The target is the ABC-type transport auxiliary lipoprotein component domain-containing protein.

Target sequence: MRKLFISLVMSVGLLGCATPTDGTNSYLLPESTMNKPIFKVKTRVELPDYLDTIGIAYRKSENELVSARKHVWAENLEGLLEERINSSNAKESADKELTITFEQFNGSYTGNAEVKGTWVLMGKGDTEISRSTFDIKVPLKADGYEALVQALGEGLDEALLYIQTEVR

Starting nanobody, numbered sequentially along the chain: QVQLVETGGGLVQAGGSLRLSCATSGFIISLYTPGWYRQAPGKERELVASIRLTGSTDYADSVKGRFTISRDNAKNTISLEMNSLKPDDTAVYYCNIRAVRSGQPDNWGQGTQVTVSS

Computed backbone of the complex, before any changes:
Amino acid sequence: MRKLFISLVMSVGLLGCATPTDGTNSYLLPESTMNKPIFKVKTRVELPDYLDTIGIAYRKSENELVSARKHVWAENLEGLLEERINSSNAKESADKELTITFEQFNGSYTGNAEVKGTWVLMGKGDTEISRSTFDIKVPLKADGYEALVQALGEGLDEALLYIQTEVR
Amino acid sequence: QVQLVETGGGLVQAGGSLRLSCATSGFIISLYTPGWYRQAPGKERELVASIRLTGSTDYADSVKGRFTISRDNAKNTISLEMNSLKPDDTAVYYCNIRAVRSGQPDNWGQGTQVTVSS
Repeated sequence: MRKLFISLVMSVGLLGCATPTDGTNSYLLPESTMNKPIFKVKTRVELPDYLDTIGIAYRKSENELVSARKHVWAENLEGLLEERINSSNAKESADKELTITFEQFNGSYTGNAEVKGTWVLMGKGDTEISRSTFDIKVPLKADGYEALVQALGEGLDEALLYIQTEVR
Repeated sequence: QVQLVETGGGLVQAGGSLRLSCATSGFIISLYTPGWYRQAPGKERELVASIRLTGSTDYADSVKGRFTISRDNAKNTISLEMNSLKPDDTAVYYCNIRAVRSGQPDNWGQGTQVTVSS
């Protein structure tokens, strides 16, 4: 009992020593405000090198990007995006494939989330059917990374609705 | 070329209401993010309200709870319902649309005058 009490106190103390200064916050993408499948084709996501990391990206100035050390995606960002984008309706027999290549998926010193990229629809034999771009800025509604993650989710949903209109 | 035509401006007494409408042509409105801006004499143009493809809205703090933006994609129209108008709301109101696609120019209407008398 006395040794268990000392161990319990040490365990509580160690749990209490998980200080805010050492904590890492992990983030999921917010649930979509849309309630239906987005695409009926297999969709792939491509990310630039600076987004091929778990740290949430932030643009500090016109030309400087950083990756947060203590605010990270819960998984690899490509996987989070692909899971969000690919519906249960990806058809086995589909002869089309959509590739979405992100250029930006970051916070910004301008107070916005930035969601920018290119989409390409490919058909049989690697034939390009169509392509276009998206460039979306969503103002943050508050300070901090939770507000950034919400704004990034909003920008992602807006991009997907736009692409859905174009792709048909 | 795309065209935007604002209607519904005019003179109204404080506490009154107006409904602005923006008819759009030459494009598919569901590919754009519309907004309403205003500019008083000697002041910078400011965002009043915007509505995204997702349906999410943003309002200037000075108009929250009094103004409502809406869009009708089938009719290619964007509306601003303005209630509890104040003299400080006096300005030229502009309809704007911004393409989601990169590298497209912003599109502006000619503006409609709103004057709120005390």

All structures and binding effects described here are predictions, and none has been measured.

The first candidate carries S30A in the binder's CDR1, and its predicted binding is far weaker than that of the starting design, which remains the reference. S30 only grazes target T165, yet the alanine variant cannot be placed reliably on the target. So slight a contact does not explain the loss.

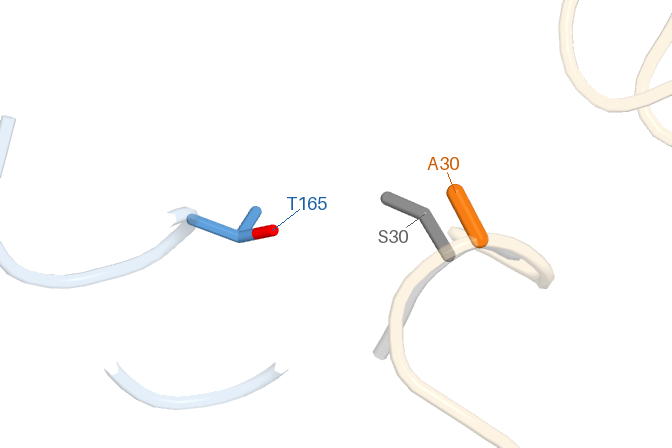
S30A beside target T165, overlaid on the reference pose, with the old side chain gray, the new one orange and the target blue. These views use one predicted model apiece and draw its polar contacts as dashes; the discussion ignores those that don't recur across predictions.

Combining L31V in CDR1 with S102W in CDR3 gives a candidate that ranks far lower. L31 rests against target Y162, T165 and E166, while S102 touches target D135 and makes a backbone hydrogen bond to T133. No dependable pose emerges. Tryptophan may be too bulky here, but the pair does not separate the two effects.

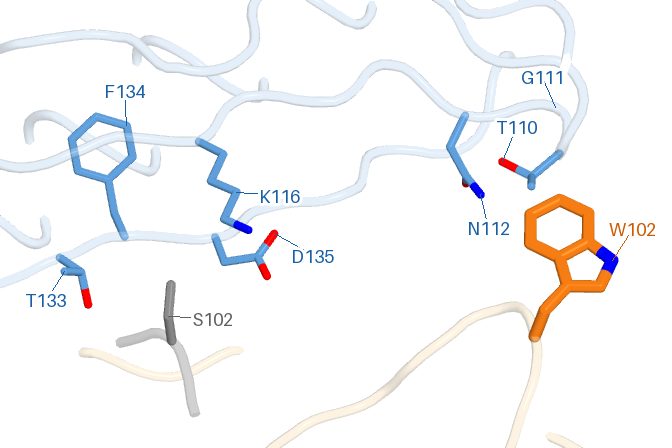
S102W overlaid on the reference pose, near target K116, T133, F134 and D135.

With R52Y and D58Q in CDR2, predicted affinity is much lower. R52 forms a salt bridge with target E158, hydrogen-bonds to the K137 backbone and contacts V138 and E154, whereas D58 merely brushes target P139 and K141. The variant's placement is uncertain. Losing the arginine is a plausible cause, although D58Q may contribute.

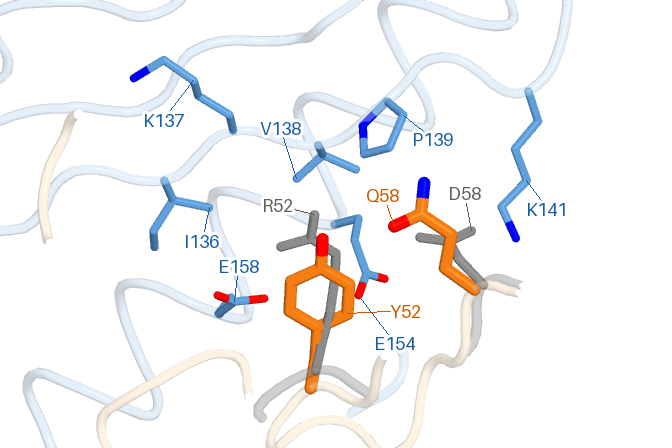
R52Y and D58Q overlaid on the reference pose, with target K137, V138, P139, K141, E154 and E158.

The CDR2 substitution L53S is expected to give a far weaker binder. L53 lies against target E158 and Y162, and with serine no convincing complex is modelled. A small polar side chain probably cannot replace the nonpolar surface that leucine offers this helix.

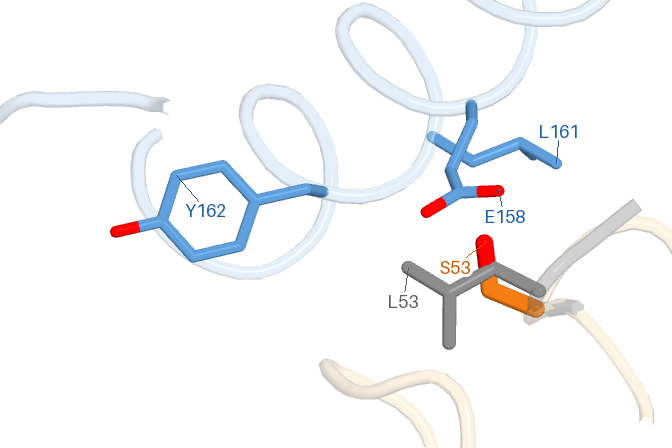
L53S overlaid on the reference pose, beside target E158, L161 and Y162.

P34A, in CDR1, ranks higher and becomes the reference. Neither proline nor alanine contacts the target steadily. Elsewhere, binder S56 gains a hydrogen bond to target E154, while binder L31, T33 and R52 lose contacts with target Y162, E158 and E154, respectively. Removing proline's backbone constraint may let the loops settle differently, but the contacts alone do not account for the gain.

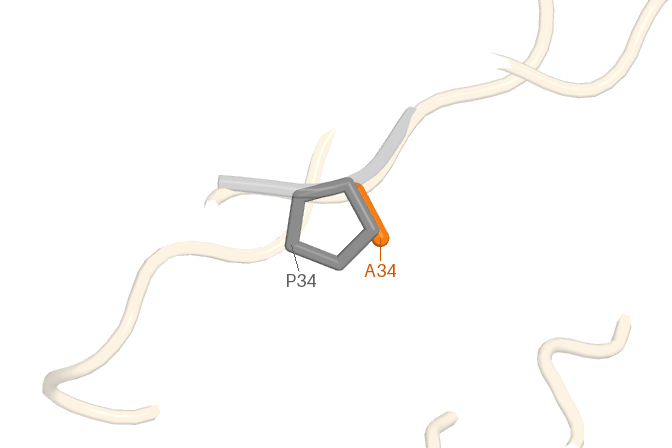
P34A in the binder, with no target residue near enough to draw.

Predicted binding is far weaker when R52S in CDR2 accompanies S102G in CDR3. In the reference, R52 engages target E158 and the K137 backbone, and S102 hydrogen-bonds to target T133. The candidate has no reliable pose. Serine lacks arginine's reach and charge, and glycine may loosen CDR3, so either could be responsible.

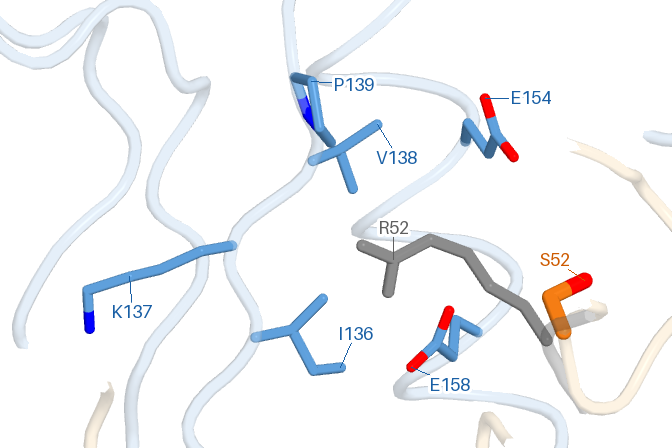
R52S overlaid on the reference pose, near target K137, V138, E154 and E158.

L31V alone leaves predicted affinity about the same and is not retained. Both side chains sit against target T165, and binder T54 gains a hydrogen bond to target E154. This tolerance points toward S102W as the problem in the earlier pair, though that candidate lacks P34A.

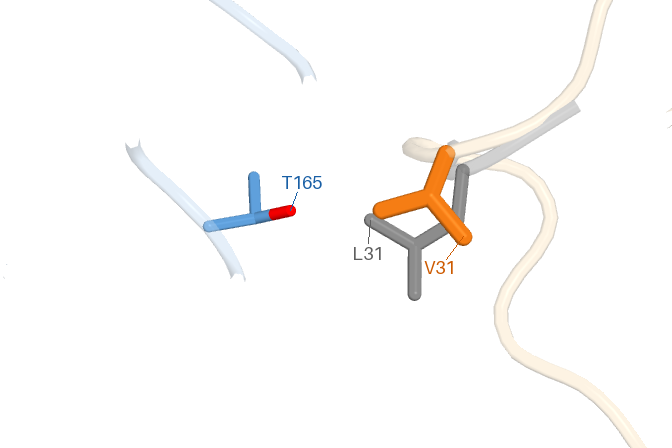
L31V next to target T165.

The candidate with A99S in CDR3 is expected to be a stronger binder, and it becomes the reference. Position 99 has no steady target contact before or after. Binder T33 regains its hydrogen bond to target E158 and binder R101 meets target Y162, while binder V100 leaves target F134. The benefit seems indirect, perhaps through loop shape.

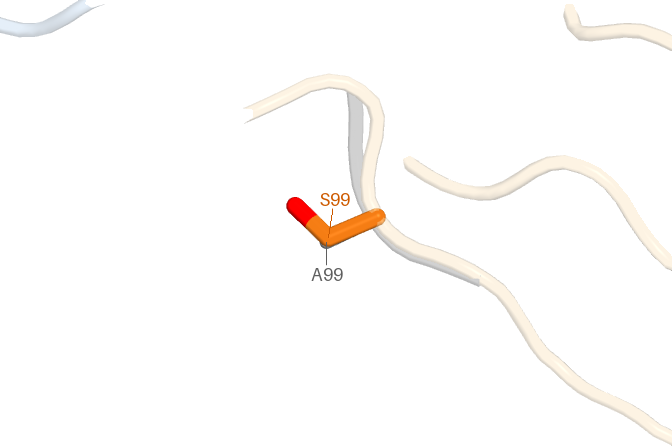
A99S in the binder, with no target residue within drawing range.

Together, T33I in CDR1 and Q104E in CDR3 make predicted binding stronger, and both enter the reference. I33 trades threonine's hydrogen bond to target E158 for packing against that residue, and the backbone of binder L53 gains a hydrogen bond to it. Binder position 104 makes no steady contact in either form. A better fit around E158 is plausible, but an effect of the added charge cannot be excluded.

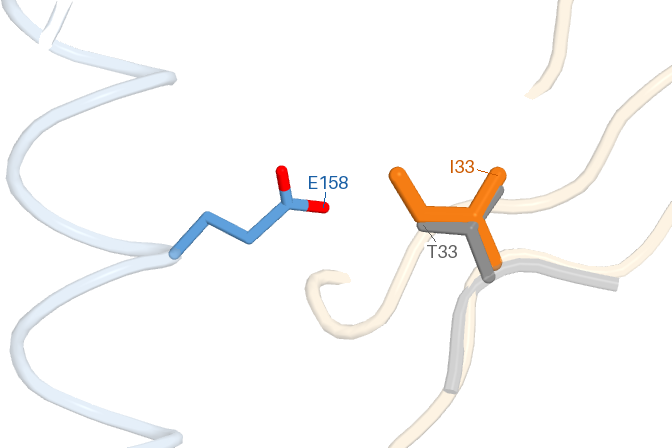
T33I next to target E158.

The CDR3 pair V100M and S102N ranks lower and is set aside. M100 preserves valine's backbone hydrogen bond with target D135 and its contacts with I136, E158 and Y162. N102 keeps the backbone bond to target T133 but leans on D135 instead of T133. Binder I33 and R101 lose their packing against target E158 and Y162, respectively, suggesting that one or both larger side chains disturb their neighbours.

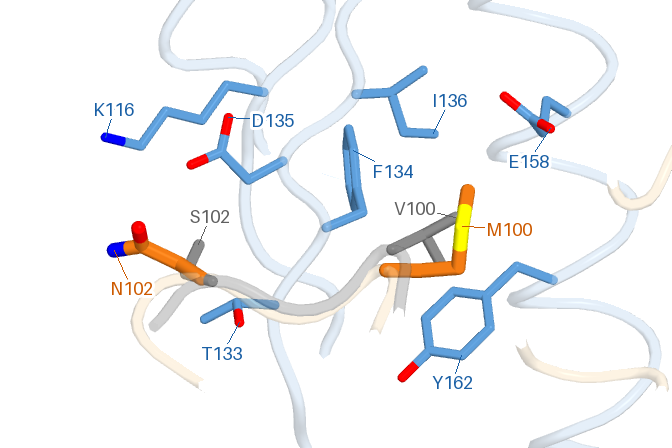
V100M and S102N among target T133, D135, I136, E158 and Y162.

For R101F with S102E, also in CDR3, predicted affinity is far lower. R101 hydrogen-bonds to target S132 and Y162, lies against Y162 and forms a salt bridge with E166, while S102 holds target T133. The variant finds no trustworthy pose. A rigid ring may fit poorly, or glutamate may be repelled by target D135, but neither effect is isolated.

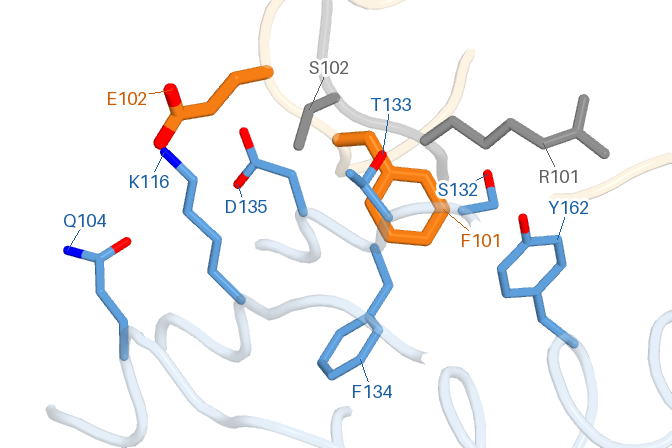
R101F and S102E overlaid on the reference pose, near target S132, T133, D135 and Y162.

R101K ranks about level with the reference, which is kept. Lysine stays against target Y162 but gives up arginine's hydrogen bonds and the salt bridge to target E166. Those polar contacts therefore appear dispensable.

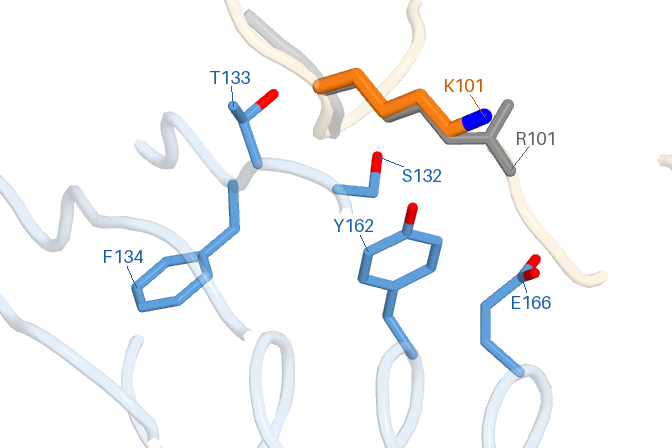
R101K with target S132, T133, F134, Y162 and E166.

Pairing L31N in CDR1 with R101Q in CDR3 leaves predicted binding essentially unchanged, and neither is carried forward. N31 only skims target L161 and T165. Q101 lacks the salt bridge but contacts target F134, D135 and Y162 and hydrogen-bonds to the D135 backbone. Binder L53, S56 and S102 gain contacts with target L161, K141 and D135, respectively, while binder I33, R52 and L53 lose some with target E158. The gains and losses may cancel.

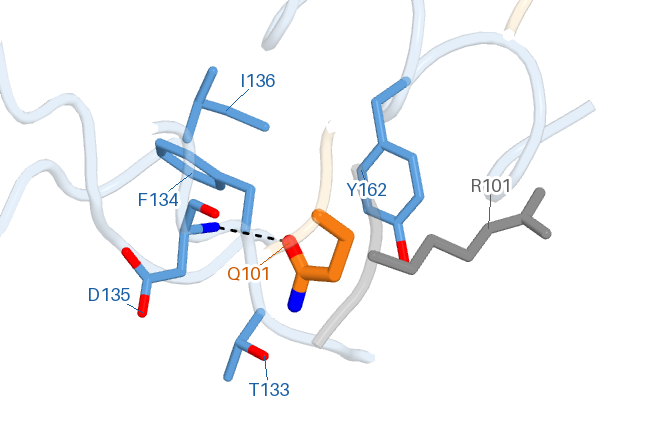
R101Q near target F134, D135 and Y162, with the old binder overlaid on the new pose.

With R52G alone in CDR2, the candidate is expected to be a much weaker binder. Glycine scarcely reaches target E158, and the salt bridge, the K137 backbone bond and the V138 contact disappear. Binder I33, L53 and V100 also lose their packing against target E158. New contacts from binder T54 and S56 to target E158 and E154 do not compensate, suggesting that arginine organizes this region.

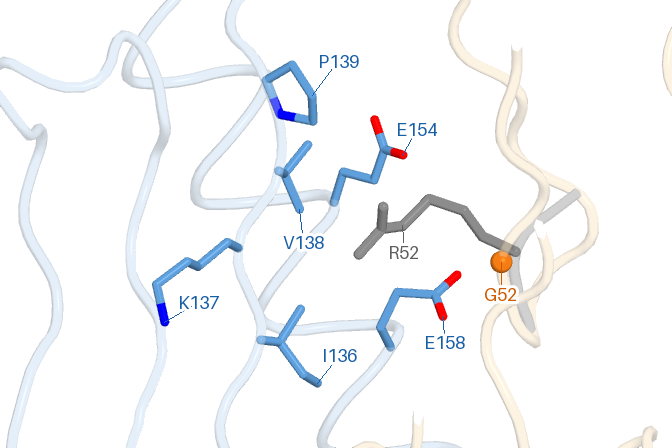
R52G near target K137, V138, E154 and E158.

Predicted affinity is higher with I29L and L31V in CDR1, and both are kept. Position 29 has no steady target contact in either form. V31 touches target Y162 as well as T165, where leucine reaches only T165, and binder S102 loses its packing against target T133. Since L31V alone is neutral in an earlier reference, the gain may depend on I29L or on the changed background.

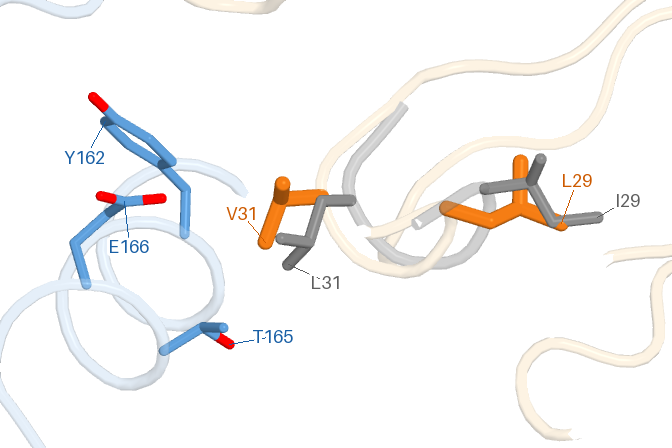
I29L and L31V with target Y162, T165 and E166.

This last candidate is the best overall. It carries I29L, L31V, T33I, P34A, A99S and Q104E, ranks far higher than the start and has a confidently predicted interface.

Final nanobody: QVQLVETGGGLVQAGGSLRLSCATSGFILSVYIAGWYRQAPGKERELVASIRLTGSTDYADSVKGRFTISRDNAKNTISLEMNSLKPDDTAVYYCNIRSVRSGEPDNWGQGTQVTVSS

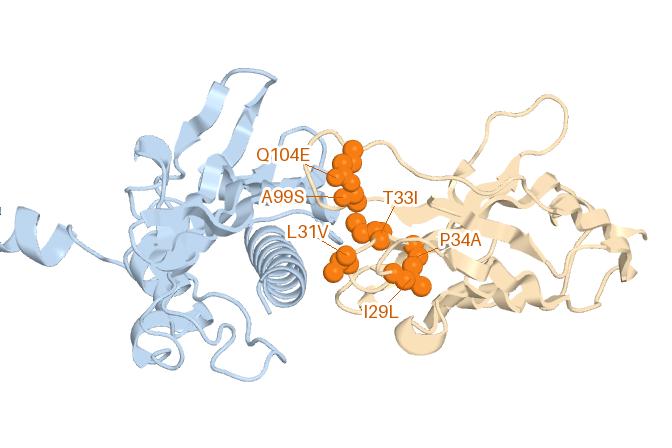
The final complex, with the target pale blue, the binder pale orange and side chains that differ from the start as orange spheres.

The predictions favor a binder that surrounds target E158 and Y162 on the helix while hydrogen-bonding along the neighbouring strand. In CDR2, they favor the long, positive R52, which links target E158 to the K137 backbone, and the nonpolar L53. The small polar T54 and S56 supply hydrogen bonds to target E154. In CDR3, the compact V100 bridges target strand and helix, and S102 bonds through its backbone to target T133. Binder position 101 accepts arginine, lysine or, alongside L31N, glutamine, all flexible polar side chains that reach target Y162.

In CDR1, the best design places the aliphatic V31 and I33 against the helix, although position 31 tolerates some variety. Binder A34 and S99 are each favored without steadily touching the target. The predictions argue against replacing R52, making L53 small and polar, or changing S30 to alanine. They also suggest caution with methionine at binder position 100, phenylalanine at 101 and any replacement of S102, though that evidence comes only from paired substitutions.